Designing a nanobody against a DUF4298 domain-containing protein

The site on this DUF4298 domain-containing protein poses a problem of mixed chemistry. Its largely helical surface interleaves aromatic and aliphatic side chains with lysines and acidic residues, so a binder has to cover greasy patches without burying charges that lack a partner.

The target sequence is: MSIPERIKKIEKMEKILDEHNLRLGRLKKALDEFKQHQKEYSELKDYYLKGEYLRDVESFDKGEFPTDLKCGVLSEDAVFNLIGDNFNMAVEMLEVATAIIKAH

The starting design, a 118-residue nanobody, is: QVQLVESGGGLVQPGGSLRLSCVASGFTISDYIINWFRQAPGKEREFVAGVFAGYSIIYYADSVKGRFTVSRDDAKNTVYLQMNSLKPEDTGVYYCKRLGRRRSDDLWGQGTQVTVSS

The predicted pose of the binder on its target:
Amino acid sequence: MSIPERIKKIEKMEKILDEHNLRLGRLKKALDEFKQHQKEYSELKDYYLKGEYLRDVESFDKGEFPTDLKCGVLSEDAVFNLIGDNFNMAVEMLEVATAIIKAH
Amino acid sequence: QVQLVESGGGLVQPGGSLRLSCVASGFTISDYIINWFRQAPGKEREFVAGVFAGYSIIYYADSVKGRFTVSRDDAKNTVYLQMNSLKPEDTGVYYCKRLGRRRSDDLWGQGTQVTVSS
Repeated sequence: MSIPERIKKIEKMEKILDEHNLRLGRLKKALDEFKQHQKEYSELKDYYLKGEYLRDVESFDKGEFPTDLKCGVLSEDAVFNLIGDNFNMAVEMLEVATAIIKAH
Repeated sequence: QVQLVESGGGLVQPGGSLRLSCVASGFTISDYIINWFRQAPGKEREFVAGVFAGYSIIYYADSVKGRFTVSRDDAKNTVYLQMNSLKPEDTGVYYCKRLGRRRSDDLWGQGTQVTVSS
């Protein structure tokens, strides 16, 4: 390869290095925040699965709560879907991690 | 003909065991949450244990943890509640309940009586 061709390749490799370091930094931050929120997520999951949700939906349907109460958590599918989405995210993390390791 | 049918209740002495079955007809349990609830005379219905079947998430009320076990048999479309070390406080009618994405998916069984008494 000529010197000019080697310079172009070095510049390309430098860009790849910088962009990958940026992506690693963003992923690390998001992963740490996600890990830290899992305890609160577990509280919401238990509320939904262990009967409190059902009781509160019944009270909501009877008009027992203020009409201006923000209660999207009592919607039909919000927590049901979130529980599935949280599990499926864990599966995707394993798949991506496995692909990286296999390519090593 | 969508239904849940509980069975396996009965009279047992304290410290005894029972296994309850919740048989589903007209739908596949893997798409739903299946919960066990119980109701003692003069008390509100309370959560006991359950499974979010599609994700194999199994969970228990604190009062039964370590004594009760949820399991399932997909070939029989059935959820089981194995109840060990039974106490008089476990007495009540046990119900299984289907929960899905929509409230119209809610479905209760008719219940099976469990009595723990000497």

All structures and effects here come from comparing computed models, and none is measured. Residues are numbered sequentially along each chain, without an antibody numbering scheme. Each trial mutates the incumbent, the best binder so far, which is initially the starting design.

Q: In the binder, Y55 of CDR2 rests on target G84 and F87, and R102 of CDR3 forms a salt bridge with target E76. What do Y55N and R102N do together?

A: The pair comes out far behind in the prediction, with no reliable binding pose. Asparagine offers neither a broad ring nor a positive charge, so either mutation could be responsible.

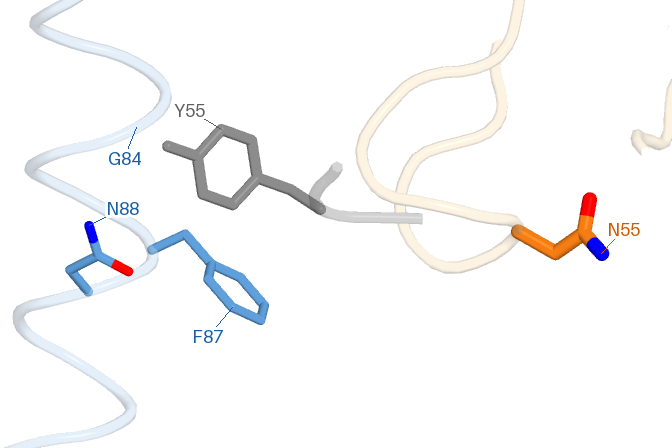
Y55N, overlaid on the earlier pose near target G84, F87 and N88, with the old side chain gray, the new one orange and target residues blue. Dashes in these pictures mark polar contacts in a single prediction; the text counts only contacts that most of the models share.

Q: I33 in CDR1 touches target Y48, L49 and F80, while Y59 in CDR2 lies against target L49 and K50. How do I33G and Y59L fare?

A: Predicted affinity falls sharply, and the binder cannot be placed with confidence. Both mutations remove bulk around target L49, which may leave that patch poorly covered.

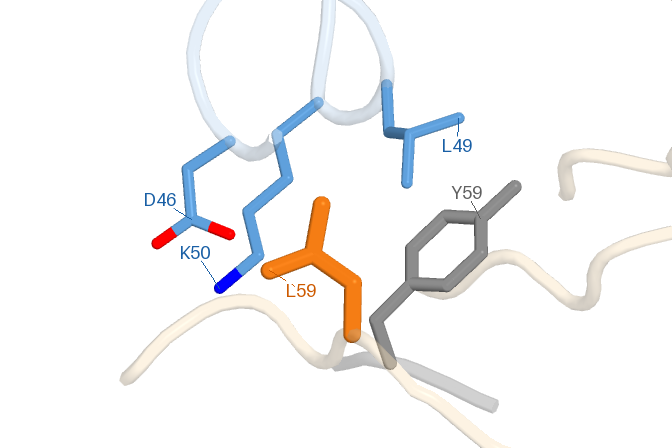
Y59L, overlaid on the earlier pose near target D46, L49 and K50.

Q: N35 in CDR1 hydrogen-bonds to the backbone of target L49, and Y55 covers target G84 and F87. What follows from N35V with Y55H?

A: The calculation strongly disfavors them and settles on no clear pose. Valine's side chain cannot make that bond, and histidine is smaller and more polar than tyrosine; both changes may matter.

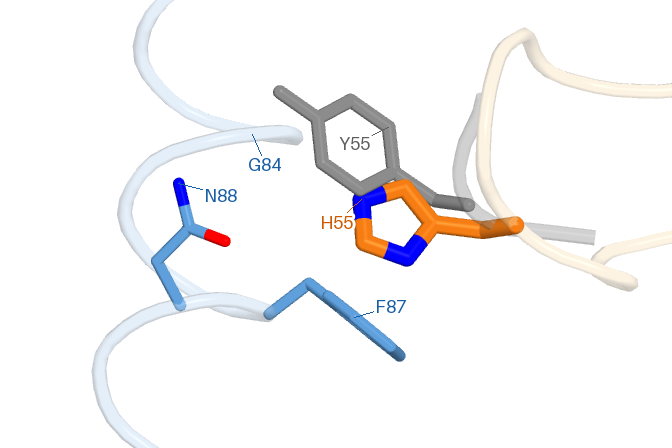
Y55H, overlaid on the earlier pose near target G84, F87 and N88.

Q: F52 in CDR2 contacts target F80 and I83, next to where Y55 meets target G84 and F87. What happens with F52M and Y55I?

A: The result is a large predicted loss, without a dependable pose. Both replacements are hydrophobic, so greasiness alone seems insufficient, and shape probably counts in at least one position.

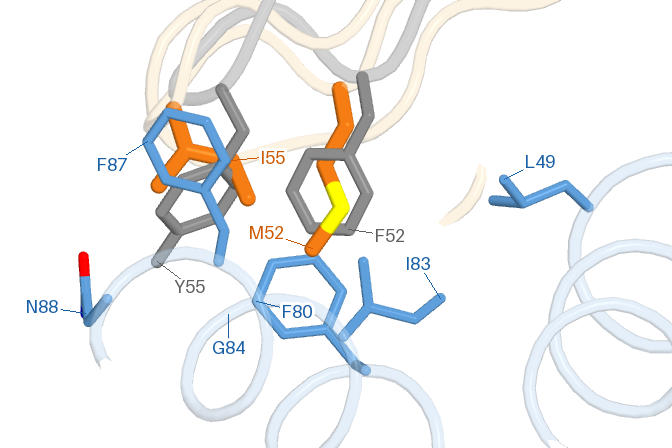
F52M and Y55I, with target L49, F80, I83, G84, F87 and N88.

Q: Y59 lies along target L49 and K50. What is the effect of Y59I alone?

A: It is predicted to be highly deleterious, and the pose becomes uncertain. Here the effect belongs to a single position. A flat ring can cover both a leucine and the carbon chain of a lysine, which a short, branched side chain probably does less well.

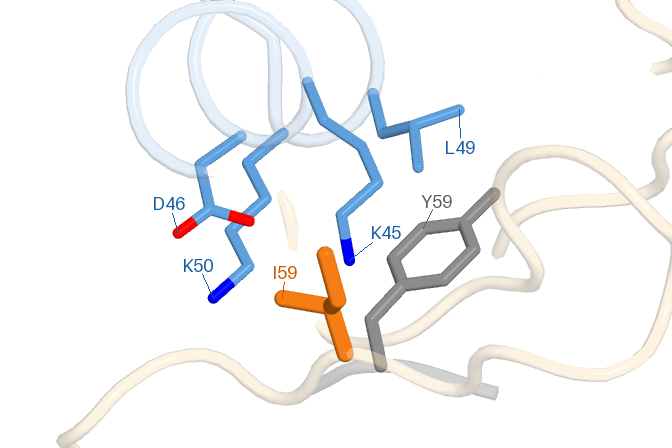
Y59I, overlaid on the earlier pose near target K45, D46, L49 and K50.

Q: F52 sits on target F80 and I83, and R102 pairs with target E76. How does F52W with R102H compare?

A: It comes out ahead in the prediction and becomes the incumbent. W52 keeps both contacts and also reaches target L49, which binder I33 no longer touches. H102 hydrogen-bonds to target E76, as does the backbone of binder R103, which loses contact with target V57. The larger ring may fill the hydrophobic patch better, though the two mutations cannot be credited separately.

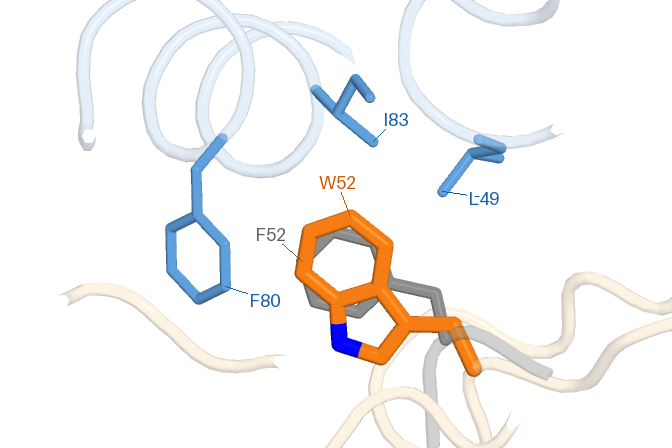
F52W, with target L49, F80 and I83.

Q: I57 in CDR2 only grazes target K45, L49 and I83. R101 in CDR3 leans on target F80 and hydrogen-bonds to target N81. What do I57D and R101H bring?

A: Predicted affinity falls. D57 gains a salt bridge with target K45, and H101 stays on target F80 while bonding to target D77 instead of N81. Binder R103 regains target V57, but binder I33 loses target F80. The new polar contacts may not repay the cost of shedding water.

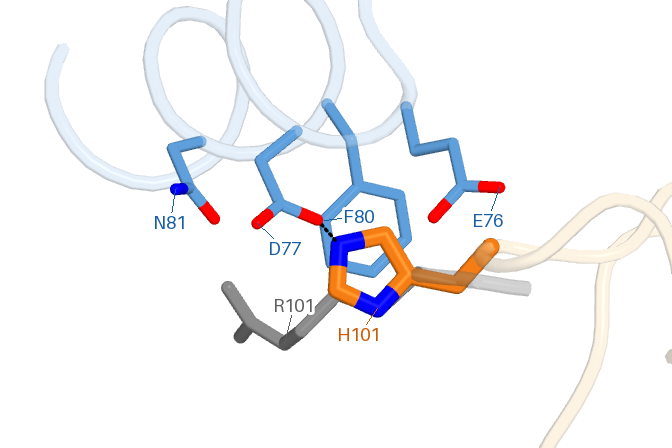
R101H, with target E76, D77, F80 and N81.

Q: N35 bonds to the backbone of target L49, and I57 brushes target K45, L49 and I83. What about N35V with I57V?

A: This variant is heavily disfavored by the calculation and has no trustworthy pose. Since I57V only trims a marginal contact, the missing hydrogen bond is the likelier cause, though that is not isolated.

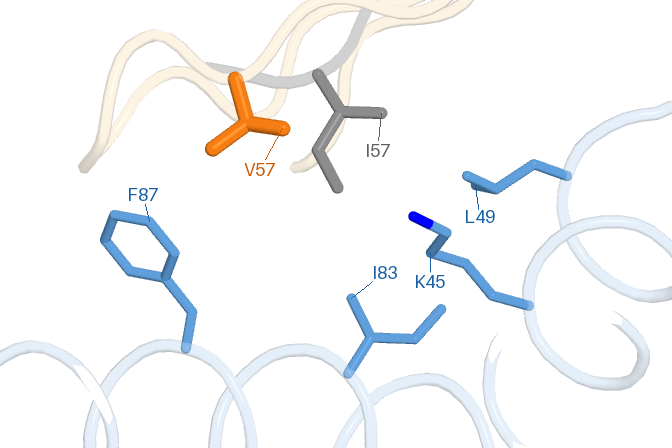
I57V, with target K45, L49, I83 and F87.

Q: I33 now touches target F80, while D106 in CDR3 has no lasting partner. How do I33Y and D106Q play out?

A: A large loss is predicted, with no settled placement. Tyrosine may be too bulky for the space beside target F80, although the change at binder position 106 could contribute.

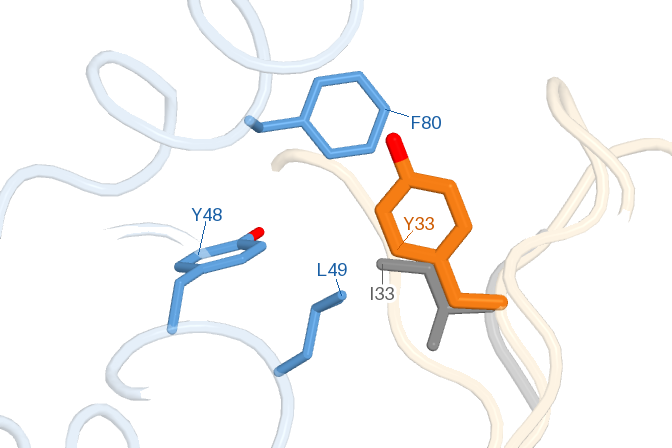
I33Y, overlaid on the earlier pose near target Y48, L49 and F80.

Q: R101 meets target F80 and N81, and H102 hydrogen-bonds to target E76. What comes of R101Y and H102E?

A: Predicted affinity drops steeply, and no convincing pose remains. The pair removes a positive charge and adds a negative one near target E76 and D77, making repulsion a plausible explanation.

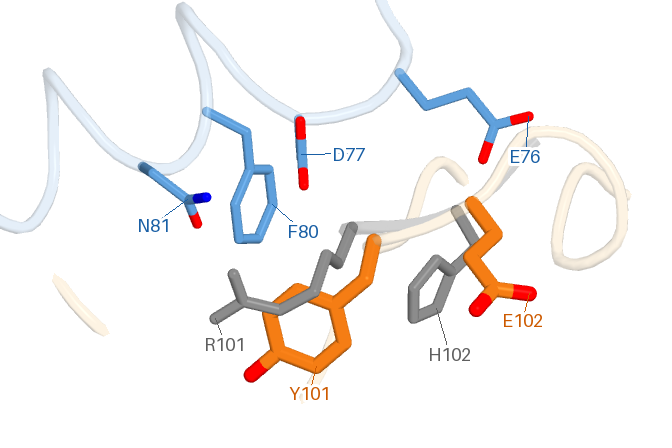
R101Y and H102E, with target E76, D77, F80 and N81.

Q: Y55 covers target G84 and F87. R103 in CDR3 forms a salt bridge with target D61 and lies against target E76, bonding to it through the binder backbone. What do Y55F and R103Q change?

A: They come out far behind in the prediction. F55 preserves the ring's contacts, whereas Q103 still touches target E76 but loses both the bridge and the backbone bond. That points toward the arginine, without ruling out a role for the tyrosine hydroxyl.

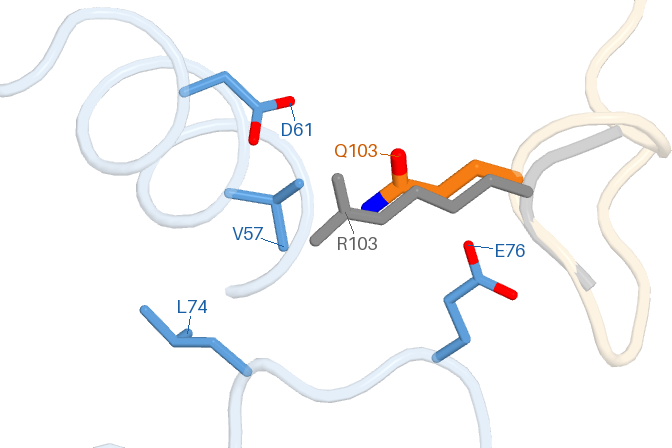
R103Q, with target V57, D61, L74 and E76.

Q: I33 contacts target F80, and L99 in CDR3 now has no consistent contact. What is the outcome of I33N with L99Y?

A: The combination is predicted to be very deleterious and yields no reliable pose. A polar amide may suit the surroundings of target F80 poorly, or the added ring may crowd the interface.

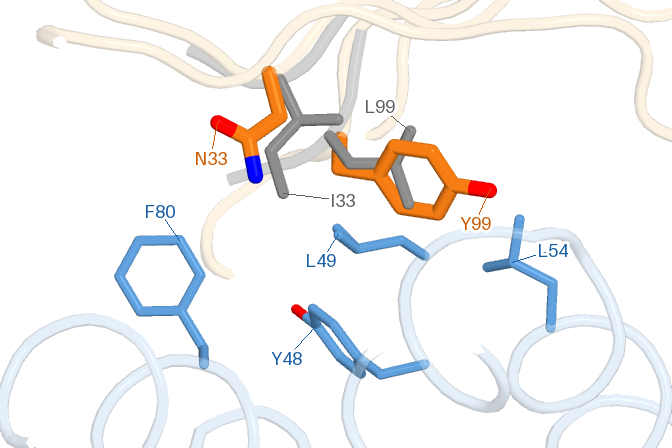
I33N and L99Y, overlaid on the earlier pose near target Y48, L49, L54 and F80.

Q: N35 bonds to the backbone of target L49, and Y59 rests on target L49 and K50. How does the binder respond to N35Y and Y59L?

A: There is a predicted loss. Y35 keeps the backbone bond and adds packing against target L49, and L59 retains both contacts. However, the backbone of binder Y60 loses its hydrogen bond to target K50, perhaps reflecting a shift in fit after the ring at 59 is removed.

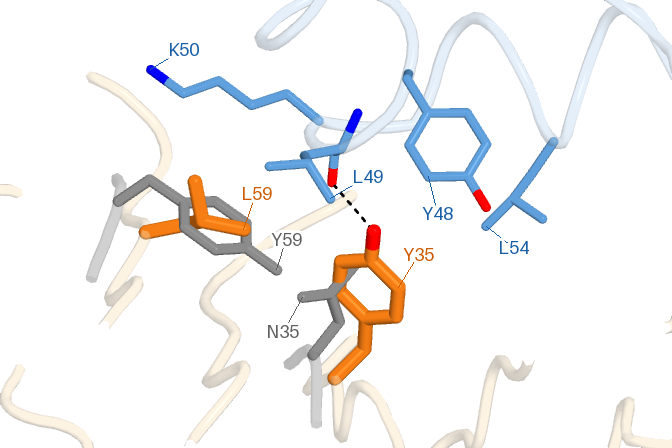
N35Y and Y59L, with target Y48, L49, K50 and L54.

Q: Y55 sits over target G84 and F87, and R101 engages target F80 and N81. Where do Y55L and R101Q leave the design?

A: They are predicted to be about neutral, so the incumbent stays. L55 covers the same residues plus target I83, and Q101 reproduces the arginine's contacts. In this combination, neither a ring at 55 nor a charge at 101 appears essential.

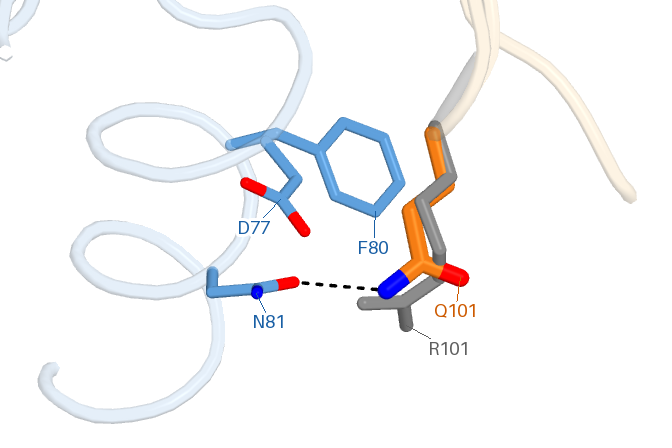
R101Q, with target D77, F80 and N81.

Q: Neither L99 nor D106 in CDR3 holds a steady contact with the target. What happens with L99M and D106W?

A: Predicted affinity rises, and both mutations are carried forward. M99 reaches target Y53, W106 spreads over target Y53, L54 and V57, and R45 in the binder framework gains a salt bridge with target E58. Two idle positions now cover a hydrophobic patch, which probably explains their joint benefit.

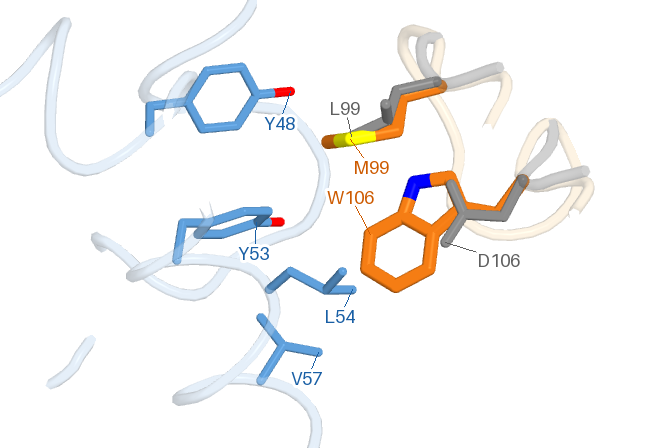
L99M and D106W, with target Y48, Y53, L54 and V57.

Q: Y55 touches target G84 and F87, and M99 touches target Y53. What is the effect of Y55H with M99L?

A: The calculation disfavors this pair by a wide margin. H55 holds only target F87, L99 has no stable contact, and binder H102 no longer packs against target E76. Thinner coverage of two separate patches is the likely cost.

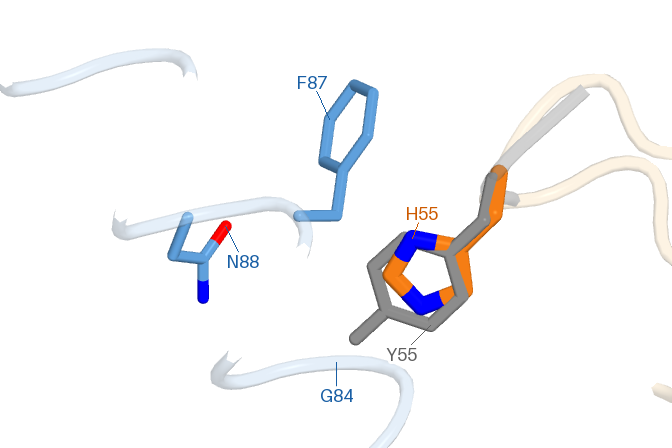
Y55H, with target G84, F87 and N88.

Q: I57 makes only glancing contact with target L49 and I83. What does I57L do by itself?

A: It gives a predicted gain and becomes the incumbent. L57 settles against target K45. Leucine is the same size as isoleucine but branches farther from the backbone, which may let it lie along the lysine's carbon chain.

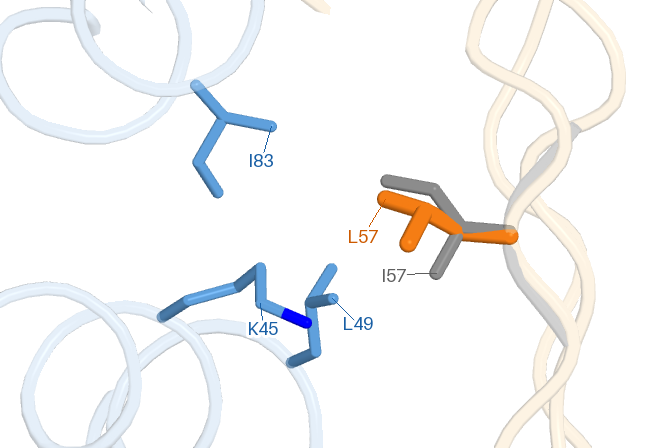
I57L, with target K45, L49 and I83.

Q: L57 rests on target K45, and Y59 on target L49 and K50. How do L57N and Y59K fare?

A: The variant falls far behind in the prediction and lacks a credible pose. Both mutations replace packing surface with polar groups, and K59 may also be repelled by target K50.

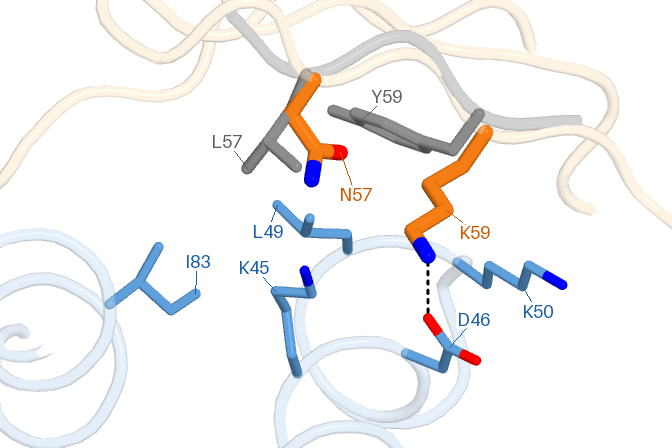
L57N and Y59K, with target K45, D46, L49, K50 and I83.

Q: W52 spans target L49, F80 and I83, while R103 contacts target V57 and E76 and bridges to target D61. What results from W52V and R103S?

A: Predicted affinity falls a long way, and the pose is unresolved. These much shorter side chains probably forfeit both the hydrophobic filling and the salt bridge, in unknown shares.

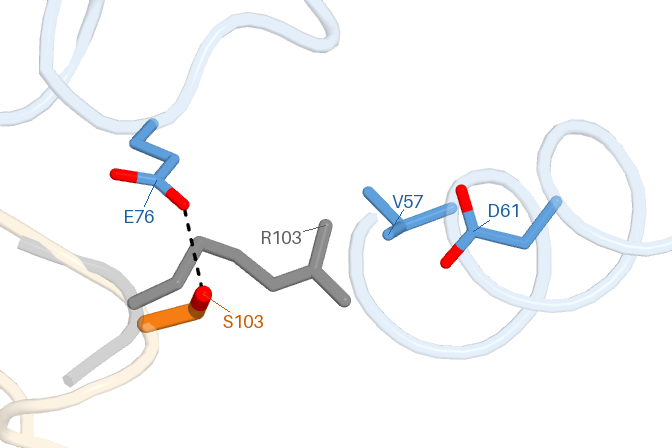
R103S, with target V57, D61 and E76.

The best design overall carries F52W, I57L, L99M, R102H and D106W. It comes out far ahead of the start in the prediction, with a confidently modelled interface.

Its sequence is: QVQLVESGGGLVQPGGSLRLSCVASGFTISDYIINWFRQAPGKEREFVAGVWAGYSLIYYADSVKGRFTVSRDDAKNTVYLQMNSLKPEDTGVYYCKRMGRHRSDWLWGQGTQVTVSS

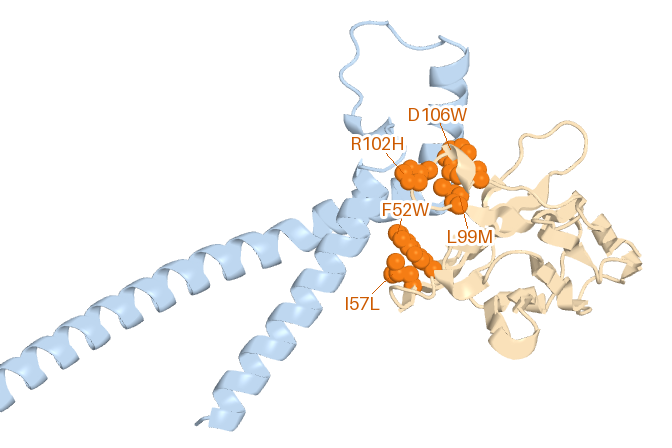
The final complex, with the target pale blue, the binder pale orange and the side chains that differ from the start as orange spheres.

The predictions favor broad hydrophobic coverage of this target. Binder W52 spans target L49, F80 and I83, with I33 also on target F80, while M99 and W106 cover target Y53 and the neighboring L54 and V57, where binder F37, K97 and W108 also meet target L54. Position 55 suits tyrosine over target G84 and F87, or leucine when paired with Q101. The clearest evidence, from single mutations, favors leucine over isoleucine at 57 against target K45, and tyrosine over isoleucine at 59 against target L49 and K50.

Around that packing, the predictions favor a hydrogen-bond donor at binder position 35 for the backbone of target L49, histidine at 102 for target E76, and arginines at 103 and 45 for target D61 and E58. They argue against shrinking the large packing residues, replacing I33 with glycine, asparagine or tyrosine, putting polar groups at 55 or 57, and placing like charges beside target E76 or K50. Those cautions rest on paired mutations, so each is less certain than the comparisons made one residue at a time.